# Fitting a minibinder to the side of a four-helix bundle

The side of a helical bundle poses an awkward chemical problem. At this site, leucines, isoleucines and alanines form a long nonpolar strip, with charged and polar side chains along its borders. A binder has to cover the strip closely while accommodating polar groups that would otherwise be surrounded by water.

The target was a four-helix bundle protein from the PVC group of bacteria, possibly one domain of a longer chain.

Target sequence: MDLAQLVYQLTNTFPVDERFTLTSQLRRCATSIPSNIAEGQGRYSQPDFKRFLSIAHGSVRELETQILLAERLGYLEDQAVKQSLDLAAEAGRLIRGLANSIKTA

The starting design was an 88-residue minibinder: SEKIKKYLKKFLELAEEGINPDEVGDQFSDEEKSDITSDPEFTKEFVDYILDAAEKANDSEERRKYLSAFLYFTILIIYRIIERLKNQ

Structure prediction before any mutation:
Amino acid sequence: MDLAQLVYQLTNTFPVDERFTLTSQLRRCATSIPSNIAEGQGRYSQPDFKRFLSIAHGSVRELETQILLAERLGYLEDQAVKQSLDLAAEAGRLIRGLANSIKTA
Amino acid sequence: SEKIKKYLKKFLELAEEGINPDEVGDQFSDEEKSDITSDPEFTKEFVDYILDAAEKANDSEERRKYLSAFLYFTILIIYRIIERLKNQ
Repeated sequence: MDLAQLVYQLTNTFPVDERFTLTSQLRRCATSIPSNIAEGQGRYSQPDFKRFLSIAHGSVRELETQILLAERLGYLEDQAVKQSLDLAAEAGRLIRGLANSIKTA
Repeated sequence: SEKIKKYLKKFLELAEEGINPDEVGDQFSDEEKSDITSDPEFTKEFVDYILDAAEKANDSEERRKYLSAFLYFTILIIYRIIERLKNQ
């Protein structure tokens, strides 16, 4: 057993499907953001919309963690991680900026 | 399905080219943005299609392209929200 396998086993004492975990985080993030558009941002009160954006922001942070984990486990290469993290960081910045623009209504 | 394949191809091209995230909106016409961002059923189907494809991907580069396509789509959705709030 090489060092990479040992680290993998020590960090995951439970059976974890990395594809399933990554897919679950992507679905959570995707649901939070498009749902706010699709449900009509004008239908919700500004505090409710801001709450949905906070949830979406948390989902982006979790996605960033999952991208880094996927790199560590060999599912993504270093250059692929950079592109994905740059995109996730931009999404997070936009969500935070949008949420902050609502609080002064 | 044909709409999904059309737009997925375009987002995968963005991932291949490494388009800067703040330039995503420049890659789509106003008609295309409205077409892909206004329908919750399309959004759900599109996300499900991308995630299924990423799950079935044969290598890390293919998984990267699908993950990036999803993130480009997410960024476009957010820009659309911002645009709509500016018009209110």

Nothing here was measured: the structures were predicted, and every statement about binding was inferred from them.

The binder's helix 5 lay along the strip, while helix 4 faced target R27, A30 and P34. Each step made one substitution in the template, meaning the best design so far, and was judged against it.

## The middle of helix 5

Step 1 made the binder substitution T74→A, and predicted affinity decreased. The threonine had rested against target I33. The variant could not be placed with confidence, so its contacts were unknown, but alanine lacks threonine's branch and probably left that isoleucine less well covered. T74 stayed.

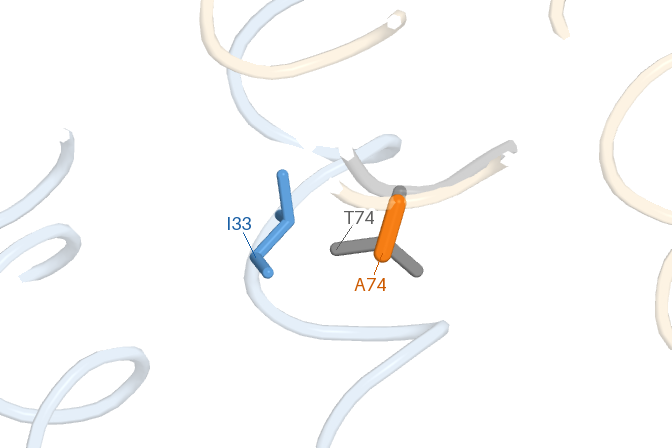
T74→A overlaid on the template's pose near target I33, with the old side chain in gray, the new one in orange and target residues in blue. Only one of the repeated predictions is pictured each time, with dashes for its possible hydrogen bonds; the text goes by what most predictions agree on, which may be fewer bonds.

In step 2, binder F70→M left predicted affinity essentially unchanged. Phenylalanine had touched target A30, and the more flexible methionine reached P34 as well. Binder V47 also gained P34, but binder L71, I81 and I82 lost contact with target A88, I37 and L98, respectively. Gains and losses may have cancelled, and the template kept F70.

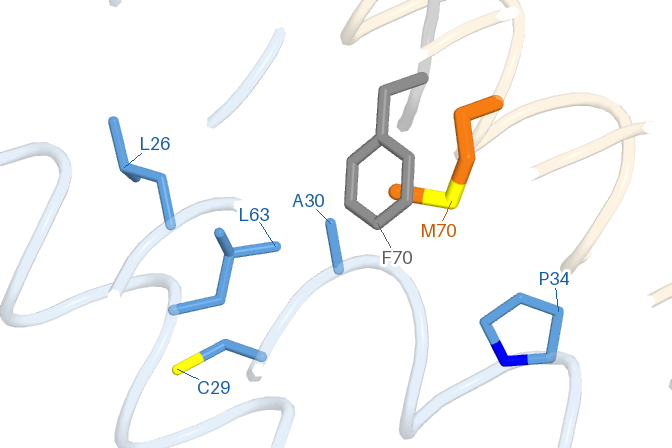
F70→M with target L26, C29, A30, P34 and L63.

## The two ends of helix 5 and its aromatic flank

Binder R64→M, in step 3, was predicted to improve binding. Near the start of helix 5, the arginine had lain against target A80 and hydrogen-bonded to Q83. Methionine gave up that bond, kept A80 and added L76, which suggests that this spot suited a slim nonpolar chain better than a charged one. Elsewhere, binder D52 gained a salt bridge to target R27, while binder R63 exchanged a hydrogen bond to the target Y75 backbone for contact with R19. The variant became the template.

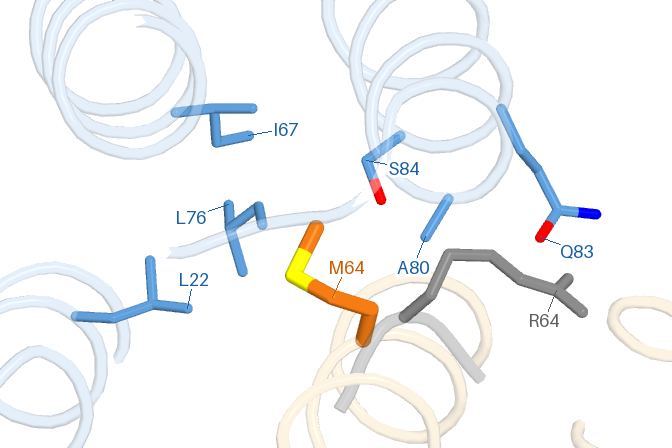
R64→M among target L22, I67, L76, A80, Q83 and S84.

Step 4 introduced Y79→P toward the other end of the same binder helix, and predicted affinity fell sharply. Tyrosine had used its hydroxyl to hydrogen-bond to target E90 and had also covered L94. No reliable pose emerged for the variant. Proline can do neither job in the same way, and it lacks the backbone NH that a helix needs, so lost contacts and a distorted helix were both plausible causes. The substitution was dropped.

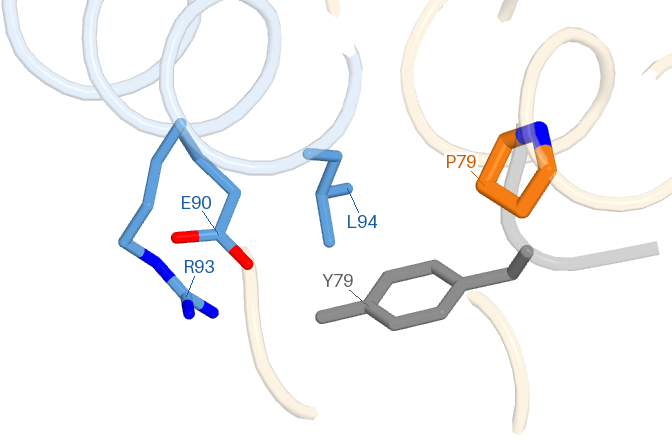
Y79→P overlaid on the template's pose, with target E90, R93 and L94.

With binder Y72→D, step 5 was computed to be strongly unfavorable. The tyrosine had lain over target L87, and the variant's position was uncertain. A short, charged aspartate is a poor cover for a leucine, and shielding its carboxylate from water would be costly. The template retained Y72.

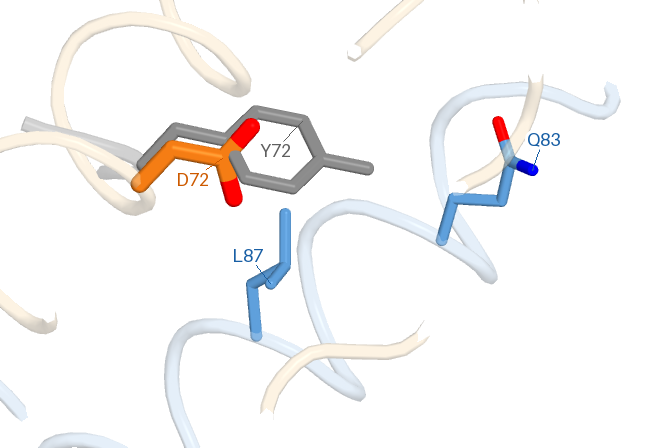
Y72→D beside target Q83 and L87.

Step 6 tried binder M64→W, which was predicted to diminish binding. Methionine had fitted against target L76 and A80, whereas the tryptophan variant had no dependable pose. Taken with step 3, this suggested that nonpolar character was not enough: a flexible chain could settle where a broad, rigid indole probably could not. M64 remained.

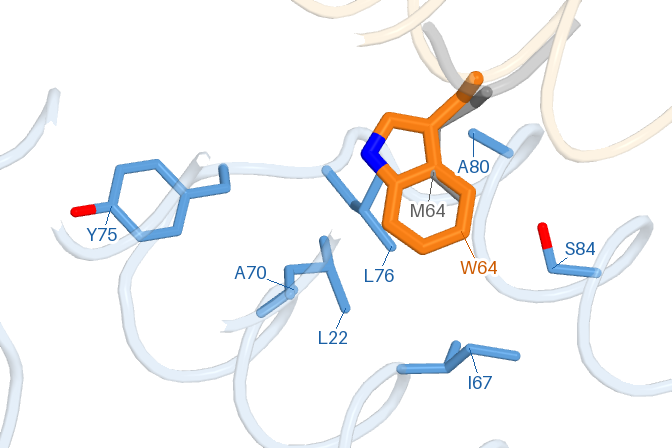
M64→W with target L22, I67, Y75, L76 and A80.

At step 7 came binder S60→F, and with it a large decrease in predicted affinity. The serine, at the tip of helix 5, had only grazed target E18, Y75 and L76. Such light contact might look like room to grow, but the variant failed to settle convincingly on the target. The ring may have crowded the nearby target loop, and it was not adopted.

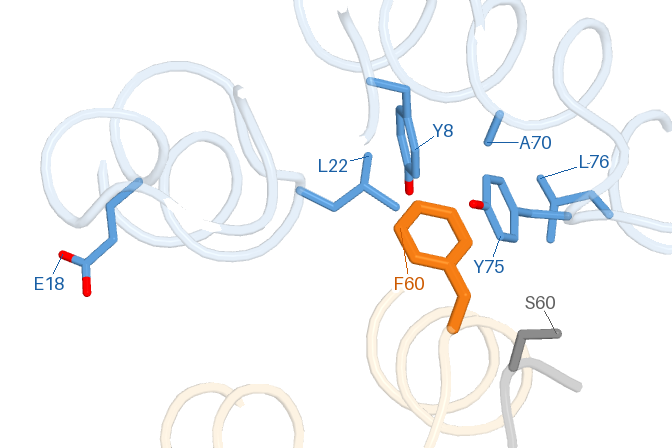
S60→F near target E18, L22, Y75 and L76.

In step 8, binder Y72→W was predicted to impair binding. Again, no trustworthy pose showed what replaced the tyrosine's contact with target L87. The penalty was smaller than with aspartate, consistent with an aromatic ring preserving some nonpolar cover, although the larger indole apparently fitted less well than tyrosine. Y72 was kept.

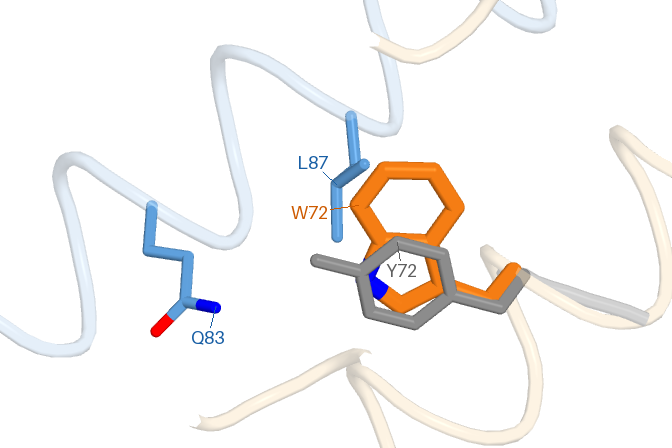
Y72→W beside target Q83 and L87.

Step 9 changed binder L71→Y, and predicted affinity dropped steeply. Leucine had nestled against target S84, L87 and A88, in the middle of the strip. The variant's placement was unresolved. Small residues such as serine and alanine let a partner helix approach closely, so a long ring with a polar tip probably had too little room. The leucine stayed.

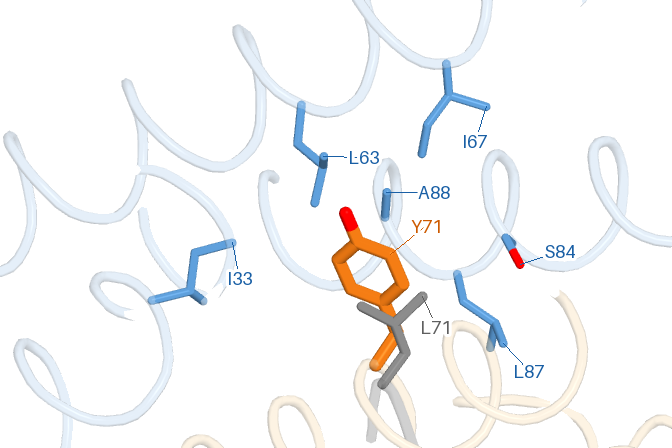
L71→Y among target I33, L63, I67, S84, L87 and A88.

For step 10, the binder substitution was R63→F, which was predicted to boost binding greatly. Arginine had formed a salt bridge with target E18 and leaned on R19. Phenylalanine lost the bridge, stayed against R19 and reached L22, while the backbone of binder A57 gained a hydrogen bond to target R19. An exposed salt bridge often contributes little because water competes for both charges. Covering a leucine, and removing a positive charge beside an arginine, was probably worth more. F63 entered the template.

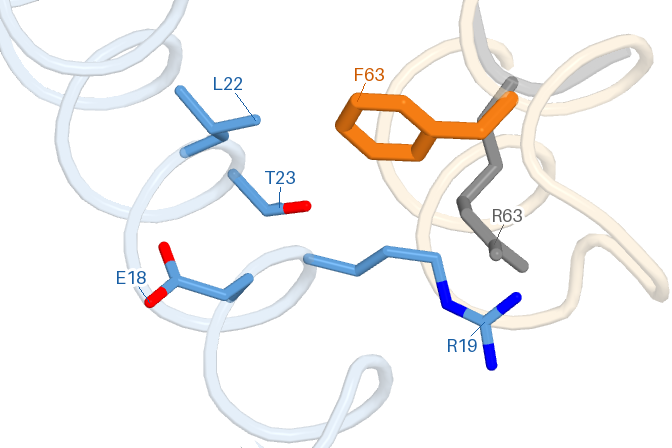
R63→F with target E18, R19, L22 and T23.

## Helix 4 and the neighboring tip of helix 5

Step 11 placed L51→D in the binder's helix 4, and predicted affinity increased. Leucine had lain against target L26 and R27. Aspartate instead formed a salt bridge with R27 and touched T31.

The binder also shifted on the target. Its D48 and D52 lost their bridges to target R27, its V47 gained target T31 and P34, and its T43 moved from target P34 to A38. The benefit may therefore have come from a better-placed charge, from the new seating, or from both. D51 was carried forward.

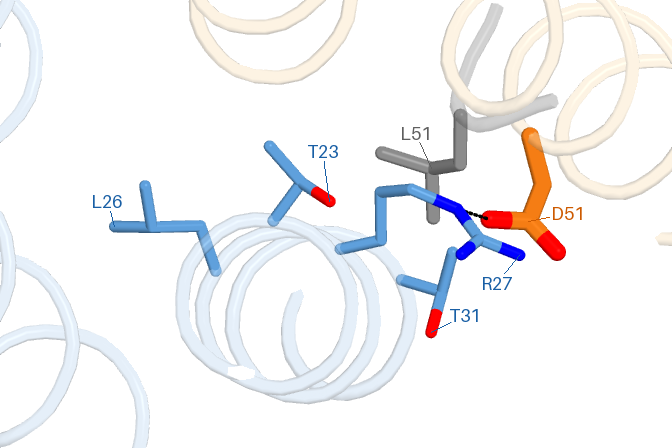
L51→D near target T23, L26, R27 and T31.

Binder K44→L, in step 12, made no appreciable difference to predicted affinity. The lysine had no lasting contact with the target, whereas leucine touched S35 and A38. Binder L67 also traded target L26 for L63 and I67. The new contacts at position 44 involved small side chains at the margin and perhaps buried too little surface to matter. The template kept K44.

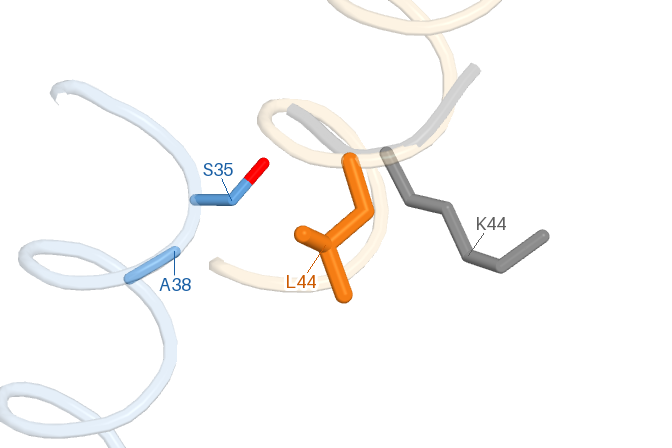
K44→L beside target S35 and A38.

Step 13, binder S60→P, was computed to be neutral. Like serine, proline only brushed target Y75 and L76. Proline is often tolerated at the beginning of a helix, where its missing NH is not needed, unlike at position 79. Together with step 7, the result suggested that position 60 accepted compact residues but not a bulky ring. S60 stayed.

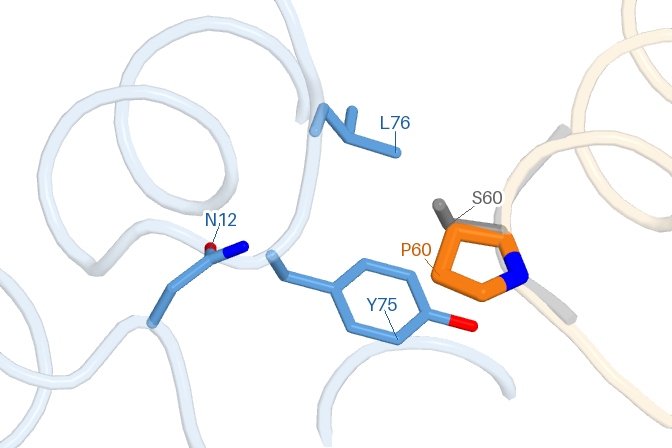
S60→P with target N12, Y75 and L76.

When step 14 made binder E55→Q, predicted affinity held steady. Glutamate had both rested against target R27 and formed a salt bridge with it, and glutamine preserved only the packing. With binder D51 already paired to that arginine, a further negative charge seemed to add little. E55 was retained.

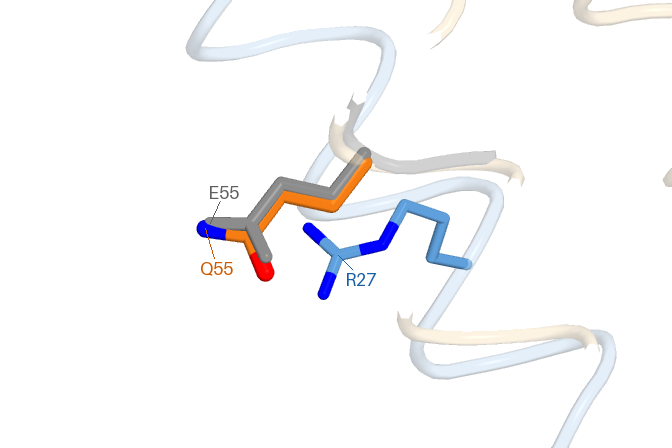
E55→Q beside target R27.

## The face opposite target A30, P34 and A38

Step 15 returned to binder F70→M, which was predicted to improve binding. In this template, phenylalanine touched target A30 and T31, and methionine kept both while adding P34. Binder L67 moved from target L26 to A30, while binder L71 and F73 lost target A88 and P34, respectively.

The same substitution had been neutral in step 2, before M64, F63 and D51 arrived and the pose shifted. Methionine reached target P34 on both occasions, so that contact alone did not explain the difference. Its value evidently depended on the surrounding design. M70 joined the template.

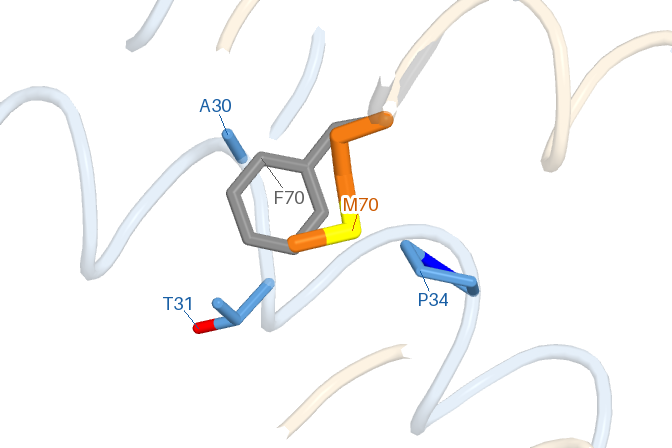
F70→M with target A30, T31 and P34.

In step 16, binder T43→V left predicted affinity about level. The two side chains have nearly the same shape, and each only skimmed target A38, so exchanging a hydroxyl for a methyl probably buried little. The salt bridge between binder E55 and target R27 disappeared, again without an evident cost. T43 remained.

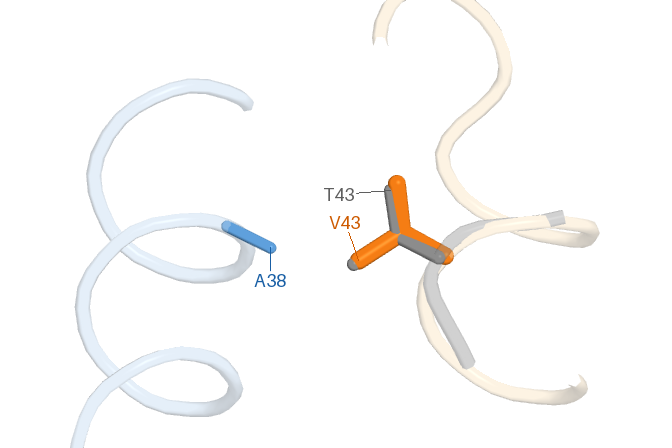
T43→V beside target A38.

## The aliphatic ridge of helix 5

Step 17 tested binder L71→R, which was predicted to impair binding severely. By then, the leucine sat against target L63, S84 and L87. No credible pose was obtained with arginine, which would presumably have forced a long, charged chain into a largely nonpolar space. Tyrosine had also fared badly here, pointing to a need for modest size and nonpolar character. L71 was preserved.

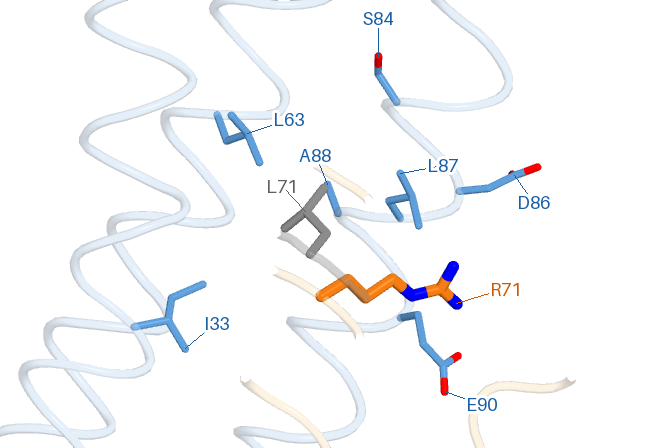
L71→R among target I33, L63, S84, L87, A88 and E90.

Binder L67→I followed in step 18, with no clear change in predicted affinity. Leucine had packed against target A30, while isoleucine made only glancing contact with L26 and A30. Binder L71 regained target A88, perhaps offsetting the looser fit. The template kept its leucine.

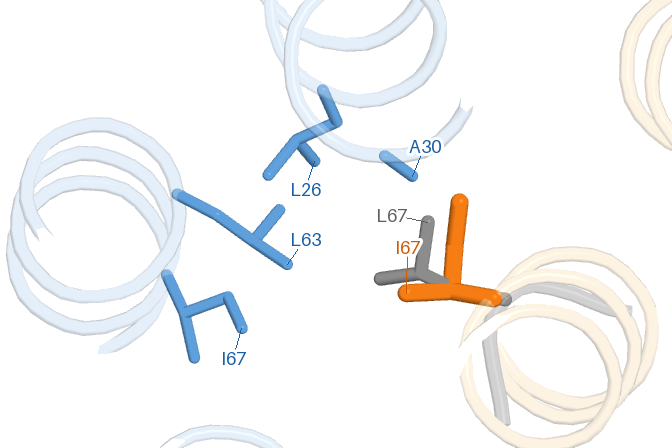
L67→I near target L26, A30, L63 and I67.

Step 19 made binder I81→L, and predicted affinity stayed much the same. Isoleucine had touched target Q41, F49 and L98, and leucine kept all but F49. Binder I78 and L85 gained target L98, and binder I82 gained target L94, but binder Y79 lost both its hydrogen bond to target E90 and its contact with L94. Packing seemed to be redistributed without net gain, and I81 stayed. Because Y79's contacts could go at no apparent cost, helix distortion became the likelier explanation for step 4.

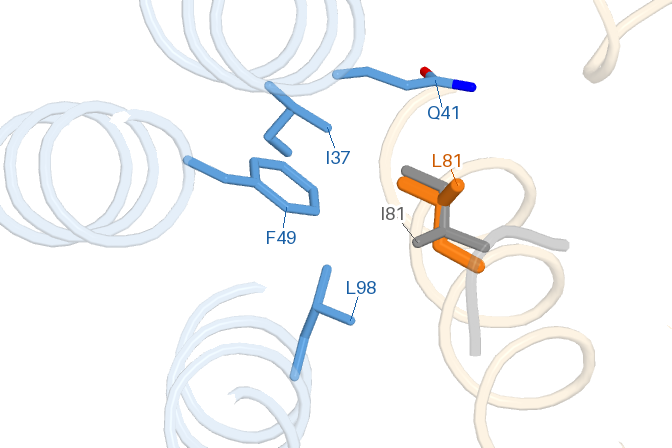
I81→L with target I37, Q41, F49 and L98.

## The assembled interface

The best design came from step 15 and carried R64→M, R63→F, L51→D and F70→M. Its predicted affinity was far higher than that of the starting design, and its interface was modelled with confidence.

Final sequence: SEKIKKYLKKFLELAEEGINPDEVGDQFSDEEKSDITSDPEFTKEFVDYIDDAAEKANDSEEFMKYLSAMLYFTILIIYRIIERLKNQ

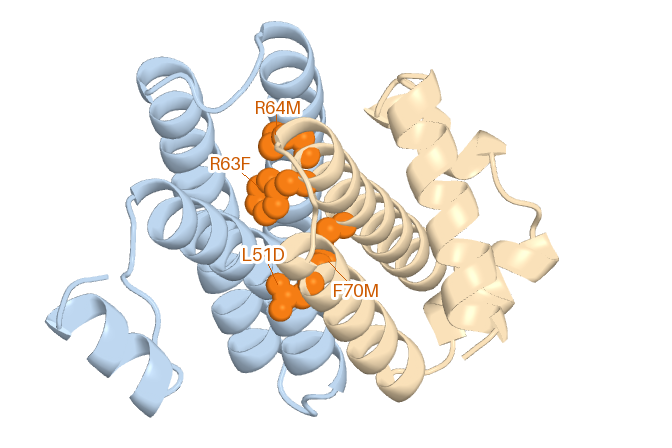
The whole final complex, with the target in pale blue, the binder in pale orange and the side chains that differ from the start as orange spheres.

## What the target asks of a binder

The predictions favored an intact helix 5 with closely fitted side chains along the strip. Binder L71, against target L63, S84 and L87, was best left as leucine. Binder Y72 suited target L87, and the branched T74 suited target I33. Farther along, binder I75, I78, I81 and I82 covered the stretch running from target L87 to L98, although only I81 was varied.

Near the start of that helix, the predictions favored nonpolar residues over the original arginines. Binder position 63 took phenylalanine, which ended up against target T23, L26 and R27, and position 64 took methionine against target L76 and A80. Methionine at binder position 70, spanning target A30, T31 and P34, was favored only in the later template. On helix 4, the preferred partner for target R27 was aspartate at binder position 51, while the charge at position 55 appeared dispensable.

The predictions disfavored bulky rings at binder positions 60, 64 and 71, tryptophan or aspartate at 72, arginine at 71, alanine at 74 and proline within the helix at 79. Added nonpolar surface at positions 43 and 44, and swaps between leucine and isoleucine at 67 and 81, brought no computed benefit.